Mutating a minibinder against a Rhodobacterales response regulator

The target is a response regulator from Rhodobacterales, possibly a single domain of it: MLDGLKVLYLEDELLVAMDTAEYLETLGFESVAVAYRLESAHELMENTDFDLAILDINVDRGQTSIALGRELAQAGTRVIFASGNGGDAAKLRSDGFEFLDKPFSLPALADKLQTAAKAAQQSSAPLS

The starting binder is a 63-residue minibinder: SLMVRRIRERLNKPRSVDELVKFYNSLSVRGRRALSRNLWGQFAKKLEEAKAYDAAAEAAAAQ

The predicted pose of the binder on its target:
Amino acid sequence: MLDGLKVLYLEDELLVAMDTAEYLETLGFESVAVAYRLESAHELMENTDFDLAILDINVDRGQTSIALGRELAQAGTRVIFASGNGGDAAKLRSDGFEFLDKPFSLPALADKLQTAAKAAQQSSAPLS
Amino acid sequence: SLMVRRIRERLNKPRSVDELVKFYNSLSVRGRRALSRNLWGQFAKKLEEAKAYDAAAEAAAAQ
Repeated sequence: MLDGLKVLYLEDELLVAMDTAEYLETLGFESVAVAYRLESAHELMENTDFDLAILDINVDRGQTSIALGRELAQAGTRVIFASGNGGDAAKLRSDGFEFLDKPFSLPALADKLQTAAKAAQQSSAPLS
Repeated sequence: SLMVRRIRERLNKPRSVDELVKFYNSLSVRGRRALSRNLWGQFAKKLEEAKAYDAAAEAAAAQ
């Protein structure tokens, strides 16, 4: 269940990002924010506490989103990295990140998001 | 329609890609659907213009 959640989607192919964002909106998110470059993603983070993030790894002129993903995770965001290069997957999973292989279907993305949202709720269950 | 006309008029204001993304993020779900169904070609053209604008600005800054 994704209703009421806020998601950040970082993708440098902007028309692809907007097509995907339209699909994500059908899943019940309160907001879907698109970022084109790492700098704009950082700006969005200043104004919104995101519950989930989908970060294409290779997104900004050969720079990667890995450091951004760690920053988001430190702020409590559940991060899913997307890449067509599986070489990063093992390390990212060992660091606790979700990973989605490109190319992915929109239903596969939705399944990953729902799993990540459930895991965040259960693992961060109130201790007090 | 009135919504499509208003979005088309606002689409002309952004110059950079960042401004265009902020424009998109500011739209409601209904506004985003109107954009995709009625104005996608115009948006795609605007995106290419914005990329060219950014490239020119970067080249000038490198001087």

All structures and outcomes here are model predictions, and none has been checked by experiment.

Variant 1 changes the binder by N to S at position 25 and R to E at position 32. N25, in helix 2, rests against target A33 and hydrogen-bonds to the backbone of target V34. R32, in helix 3, forms a salt bridge with target E25 and a hydrogen bond to the backbone of target V32. Predicted effect of the pair on binding: severe impairment. The model finds no reliable placement for the binder. Serine may be too short to reach the backbone, and glutamate would face a like charge, but the two effects cannot be separated.

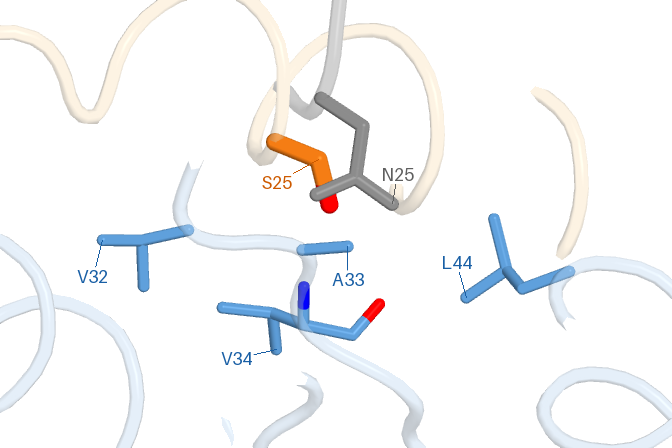
N to S at position 25, overlaid on the earlier design's pose, with the old side chain gray, the new one orange and target V32, A33, V34 and L44 blue. These views use one predicted model apiece and draw its polar contacts as dashes; only those that persist from model to model count as bonds in the text.

Variant 2, again from the starting design, makes N to G at position 25 and E to D at position 58. N25 bonds to the backbone of target V34, and E58, in helix 3, pairs with target R61. Computed consequence: greatly weakened binding. No dependable complex emerges. Glycine removes the amide and may loosen helix 2, while aspartate shortens the reach toward target R61; either could contribute.

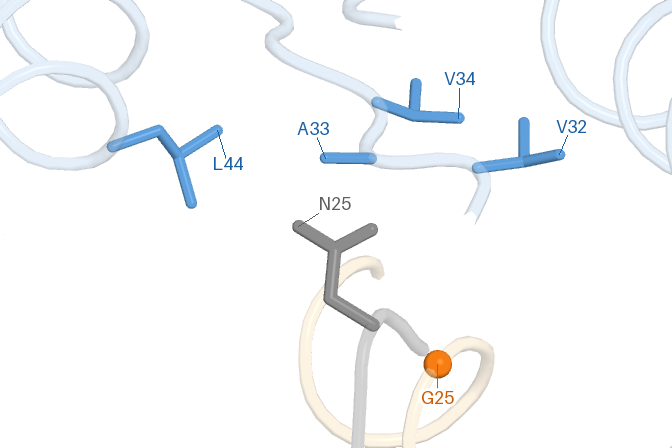
N to G at position 25, with target V32, A33, V34 and L44.

Variant 3 makes R to P at position 5, in helix 1, and A to S at position 50, in helix 3. Neither original residue keeps a steady contact with the target. With these mutations, the binder's predicted affinity rises. The new residues make no lasting contact either, so the contacts do not explain the gain. Both mutations are carried forward in the running best.

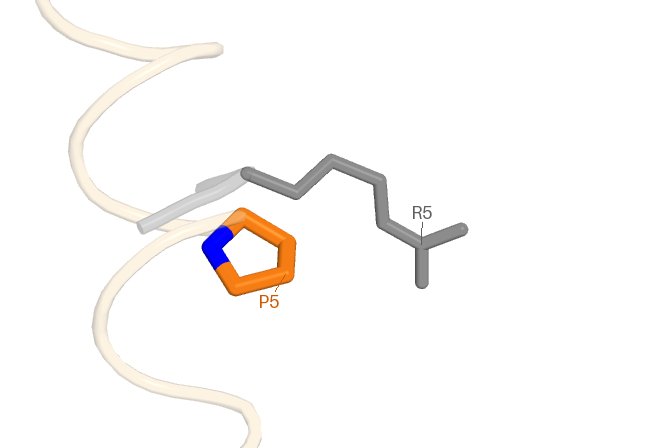
R to P at position 5, with no target residue near enough to draw.

Variant 4 makes D to L at position 18, where the helix 2 aspartate sits near the like charge of target E43. Against the running best, this is predicted to leave a poorer binder. L18 lies against target S40. Removing the apparent repulsion does not pay, perhaps because this polar patch suits a hydrophilic side chain better than leucine. D18 stays.

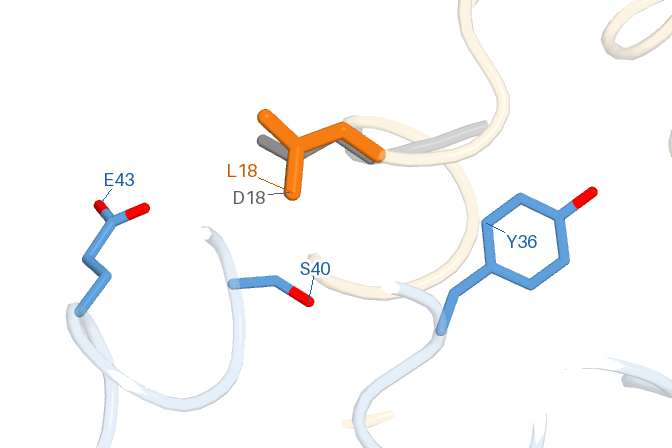
D to L at position 18, with target Y36, S40 and E43.

Variant 5 makes D to E at position 18 and V to I at position 29. D18 neighbors target E43, and V29, in helix 3, leans on target E25. Expected effect on binding: a wash. E18 reaches target Y36 while remaining near target E43, and I29 keeps the contact valine had. Both mutations preserve the side chain's character, which may be why little changes. Neither is kept.

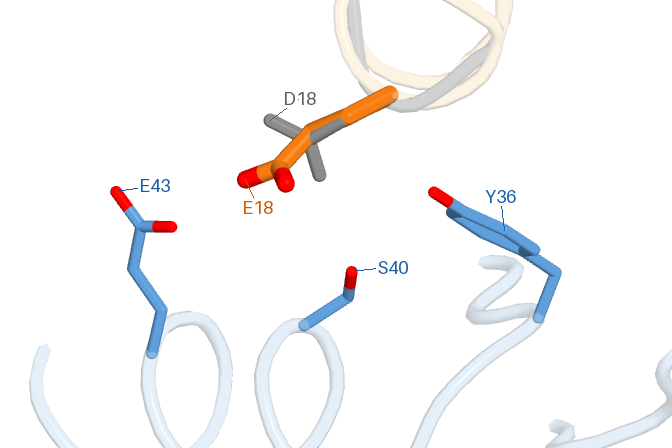
D to E at position 18, with target Y36, S40 and E43.

Variant 6 makes V to L at position 29 and L to E at position 35, both in helix 3. V29 touches target E25, while L35 has no regular partner on the target. Modelled consequence: much weaker binding. The binder's position becomes uncertain. L35 may support the binder's own fold, where a charge would be costly, although leucine's different shape at position 29 could also matter.

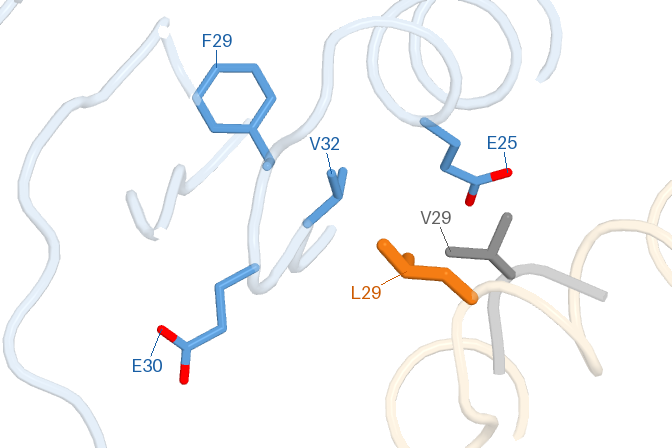
V to L at position 29, with target E25, F29, E30 and V32.

Variant 7 makes Y to Q at position 24 and R to K at position 33. Y24, in helix 2, lies against target M18 and V34, and R33, in helix 3, only grazes target E22. So modified, the binder's predicted affinity falls sharply, and no convincing binding arrangement remains. Losing an aromatic ring from a hydrophobic patch is a plausible cause, though the lysine may share responsibility.

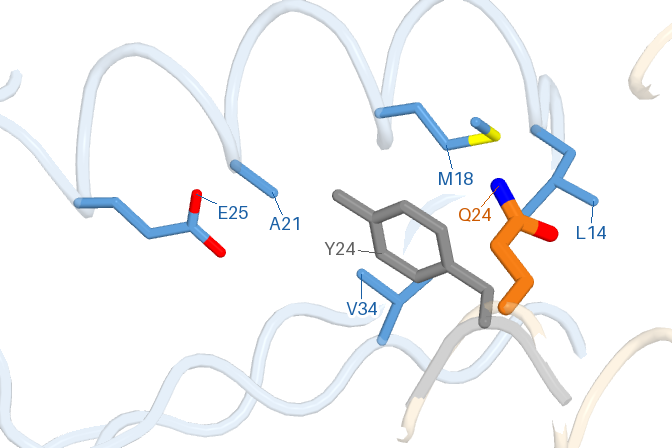
Y to Q at position 24, overlaid on the earlier design's pose, with target L14, M18, A21, E25 and V34.

Variant 8 makes F to Y at position 43, where the helix 3 phenylalanine presses on target L15 and M18. This is predicted to leave a far poorer binder than the running best. The model cannot place it with confidence. The only addition is a hydroxyl, which suggests that this nonpolar site lacks either the room or a hydrogen-bond partner for it.

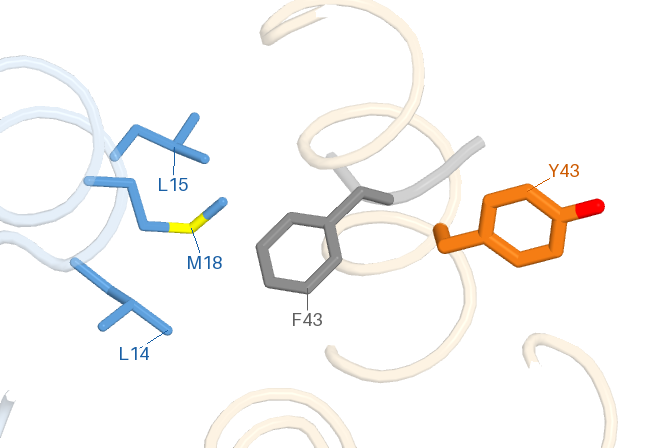
F to Y at position 43, overlaid on the earlier design's pose, with target L14, L15 and M18.

Variant 9 makes Y to L at position 24, replacing the ring that covers target M18 and V34. Predicted effect on binding: major impairment. There is no trustworthy complex to inspect. Hydrophobicity alone appears insufficient here, and the site probably needs tyrosine's reach and broad, flat face.

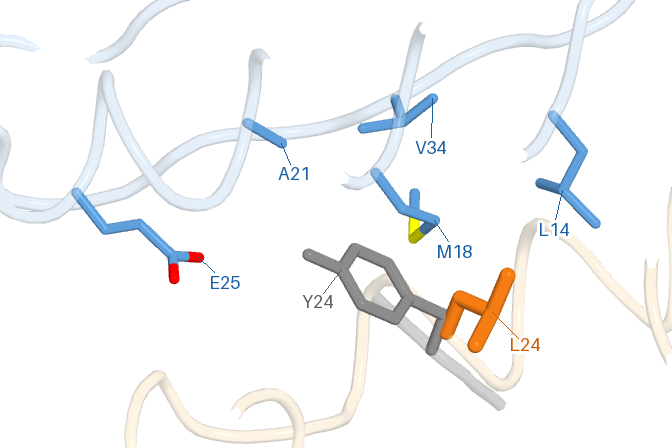
Y to L at position 24, with target L14, M18, A21, E25 and V34.

Variant 10 makes R to Y at position 32. The arginine engages both target E25 and the backbone of target V32. Computed consequence: greatly weakened binding. The variant has no well-defined place on the target. Tyrosine is large but uncharged, so it cannot form the salt bridge, and its rigid ring probably cannot follow arginine's path to the backbone.

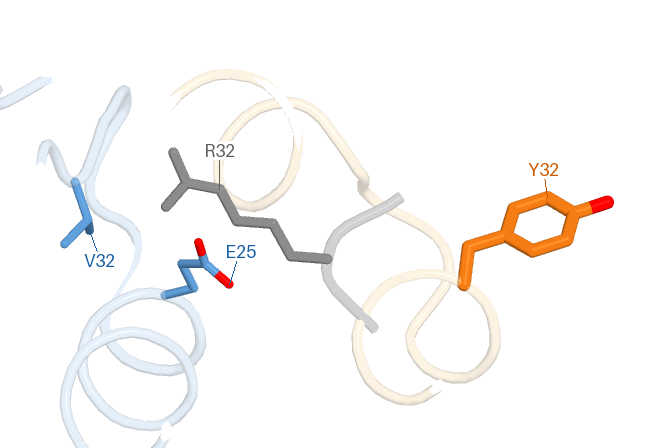
R to Y at position 32, overlaid on the earlier design's pose, with target E25 and V32.

Variant 11 makes V to S at position 17 and R to Q at position 37. V17, in helix 2, sits against target Y36, while R37, in helix 3, holds no steady target contact. With this pair, expected affinity drops steeply. The docking is too uncertain to assign contacts. Serine would offer the target's ring less nonpolar surface, but the lost positive charge could also count against this acidic target.

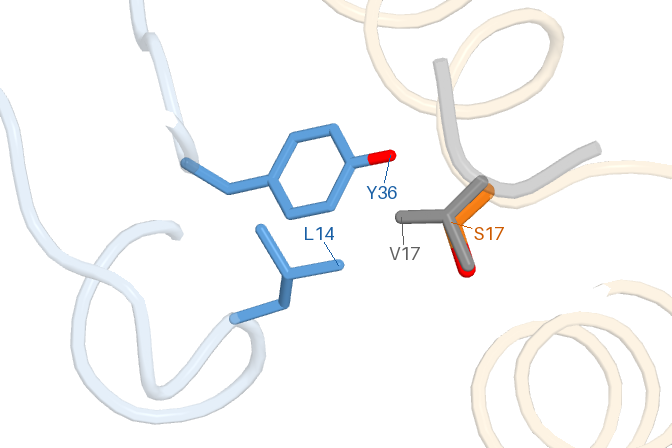
V to S at position 17, with target L14 and Y36.

Variant 12 makes R to K at position 32, where arginine links target E25 and the backbone of target V32. Against the running best, the result is predicted to be a much poorer binder. K32 keeps the backbone hydrogen bond but loses the salt bridge. Positive charge alone seems not to suffice: arginine's branched guanidinium can serve both partners at once, which lysine's single amine apparently cannot do here.

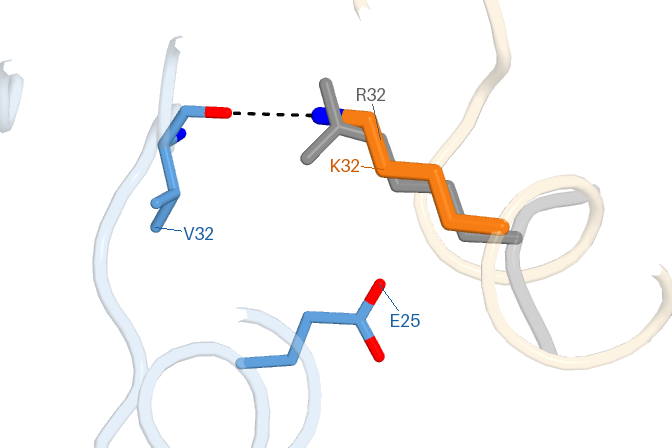
R to K at position 32, with target E25 and V32.

Variant 13 makes K to L at position 22 and L to I at position 47. K22, in helix 2, forms a salt bridge with target E43, and L47, in helix 3, touches target L14 and L15. Modelled effect on binding: severe impairment. L22 has no stable target contact, while I47 still meets both leucines. The missing salt bridge is the more visible explanation, but isoleucine's branching near the backbone may also disturb the helix.

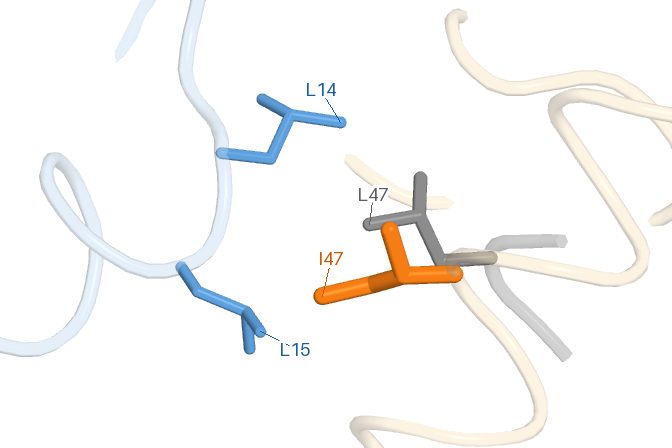
L to I at position 47, with target L14 and L15.

Variant 14 makes R to S at position 33, whose arginine just brushes target E22. Predicted consequence: much weaker binding. S33 makes no consistent contact with the target. So faint a lost contact hardly explains so large a drop, though longer-range attraction to the target's acidic helix may be involved.

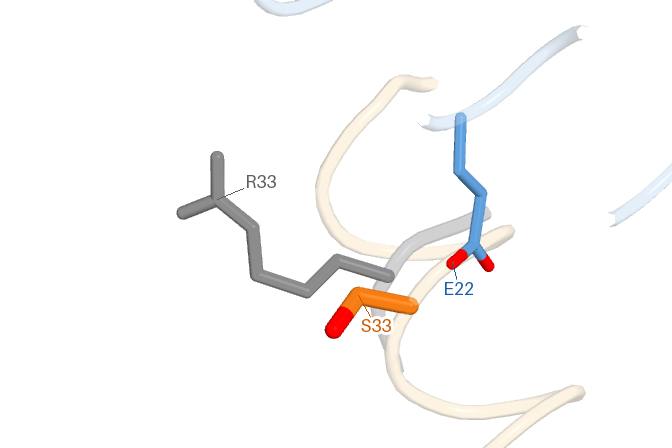
R to S at position 33, with target E22.

Variant 15 makes W to R at position 40, where the helix 3 tryptophan rests on target L15 and M18. Through this mutation, the binder's computed affinity rises. R40 still lies along target M18 and adds a salt bridge with target D19. Elsewhere, binder L20 gains contact with target L14, and binder L47 lets go of target L15. Arginine probably suits the border of the hydrophobic patch, with its aliphatic stem on the methionine and its charged tip at the aspartate. It joins P5 and S50 in the running best.

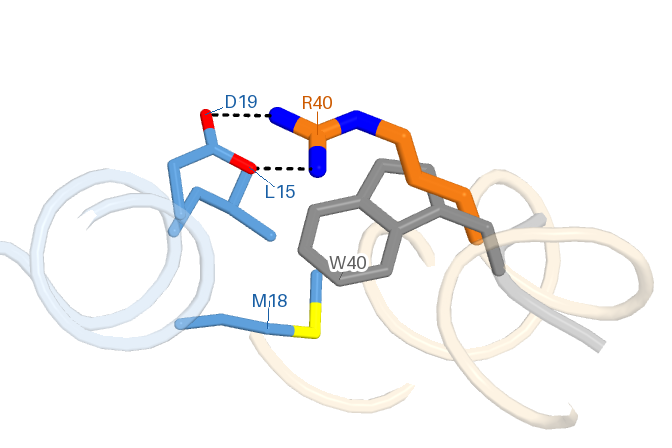
W to R at position 40, with target L15, M18 and D19.

Variant 16 makes Y to A at position 24, where the ring contacts target M18 and V34. Against the new running best, this is predicted to leave a far poorer binder. A24 touches only target M18. Binder L20 loses target L14 and binder V21 loses target V34, although binder R33 gains a salt bridge with target E22. The tyrosine seems to seat its helix 2 neighbors as well as supplying its own packing.

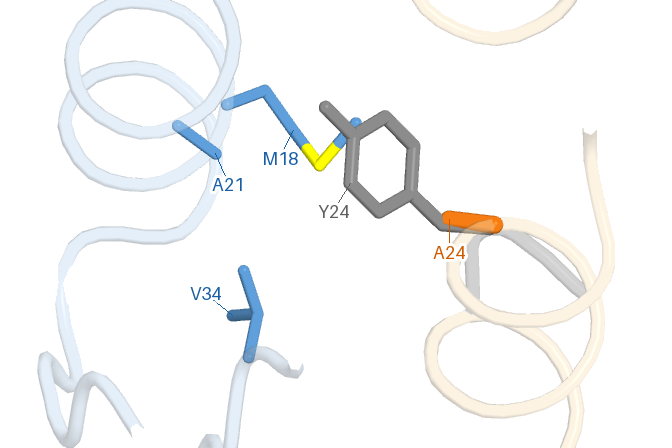
Y to A at position 24, with target M18, A21 and V34.

Variant 17 makes L to N at position 20, a helix 2 leucine that meets target L14. Expected effect on binding: impairment. N20 holds no steady target contact, and target L15 loses binder F43 while gaining binder L47. A polar amide is probably a poor partner for target L14, and the surrounding packing appears to shift in response.

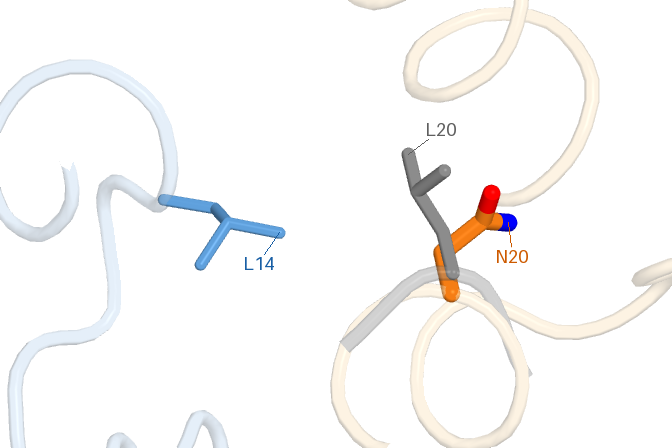
L to N at position 20, with target L14.

Variant 18 makes Y to N at position 24 and F to L at position 43. Y24 covers target M18 and V34, and F43 in the running best spans target L14, L15 and M18. Computed consequence: greatly weakened binding. The model gives no credible complex. Replacing both rings with smaller side chains likely leaves the hydrophobic patch poorly covered, though each mutation's share is unknown.

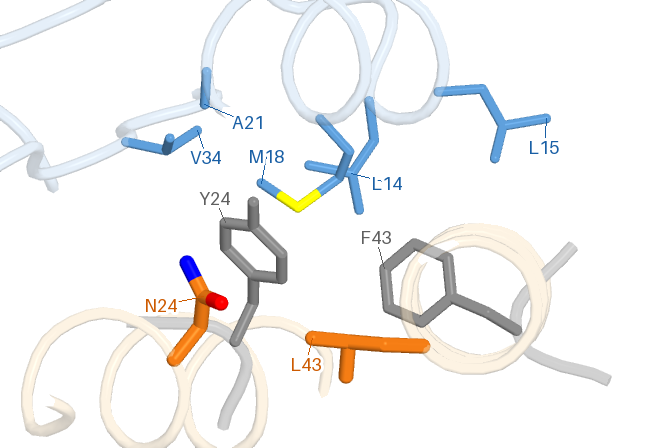
Y to N at position 24 and F to L at position 43, with target L14, L15, M18, A21 and V34.

Variant 19 makes V to R at position 21, where the helix 2 valine nestles among target L14, V34 and Y36. With this mutation, predicted affinity falls a long way. R21 keeps those contacts, adds target A35 and S40, and forms a salt bridge with target E43. Binder Y24 also gains target A21, and binder R40 and L47 reach target L15. These added contacts do not explain the decline. One possibility is that fitting a long, charged side chain into a snug nonpolar site costs more than they return.

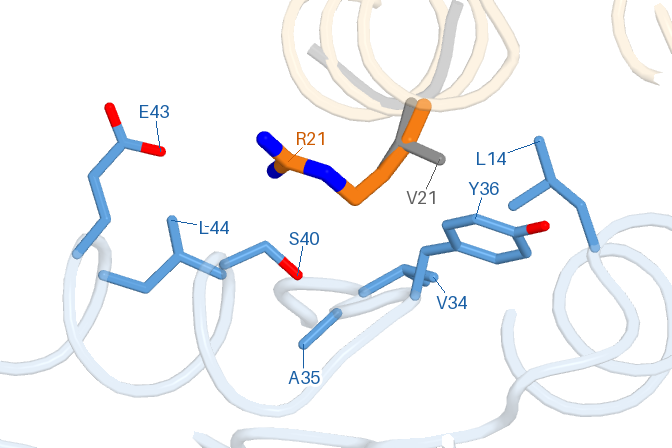
V to R at position 21, with target L14, V34, A35, Y36, S40, E43 and L44.

The best design overall is variant 15, which carries R to P at position 5, W to R at position 40 and A to S at position 50. It has a confidently modelled interface and is predicted to bind far better than the starting design. Its sequence is: SLMVPRIRERLNKPRSVDELVKFYNSLSVRGRRALSRNLRGQFAKKLEESKAYDAAAEAAAAQ

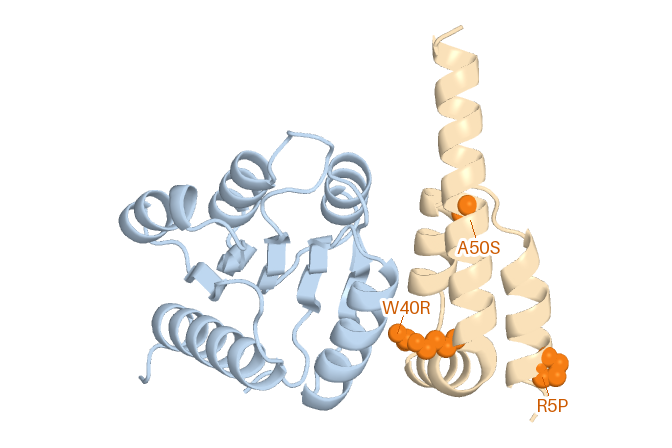
The whole final complex, with the target pale blue, the binder pale orange and the side chains that differ from the start as orange spheres.

For this target, the predictions favor a closely fitted hydrophobic center over target L14, L15, M18, V34 and Y36. Binder Y24 and F43 supply the aromatic rings, and binder V17, L20, V21, A44 and L47 fill in around them. Position 24 prefers tyrosine to every smaller residue tried, position 43 a ring without a hydroxyl, position 20 a nonpolar side chain, and position 21 a compact one.

Around that center, the predictions favor positive side chains facing the target's acids: binder R32 at target E25, R40 at target D19, R33 near target E22 and, on less direct evidence, K22 at target E43. Position 32 needs arginine in particular, apparently to hold the backbone of target V32 at the same time. The best design also keeps binder N25 bonded to the backbone of target V34, S36 to target E22 and E58 paired with target R61, though none of these is tested alone. Binder D18 hydrogen-bonds to target S40 in that design, and a polar side chain seems to suit it despite the nearby like charge.

The predictions argue against shrinking the central aromatics, putting polar or charged groups among the central nonpolar residues, and removing positive charge from the rim. They also caution against judging a mutation by its contacts alone, since a residue that scarcely meets the target can matter greatly, and one that touches more of it can still lower the predicted affinity.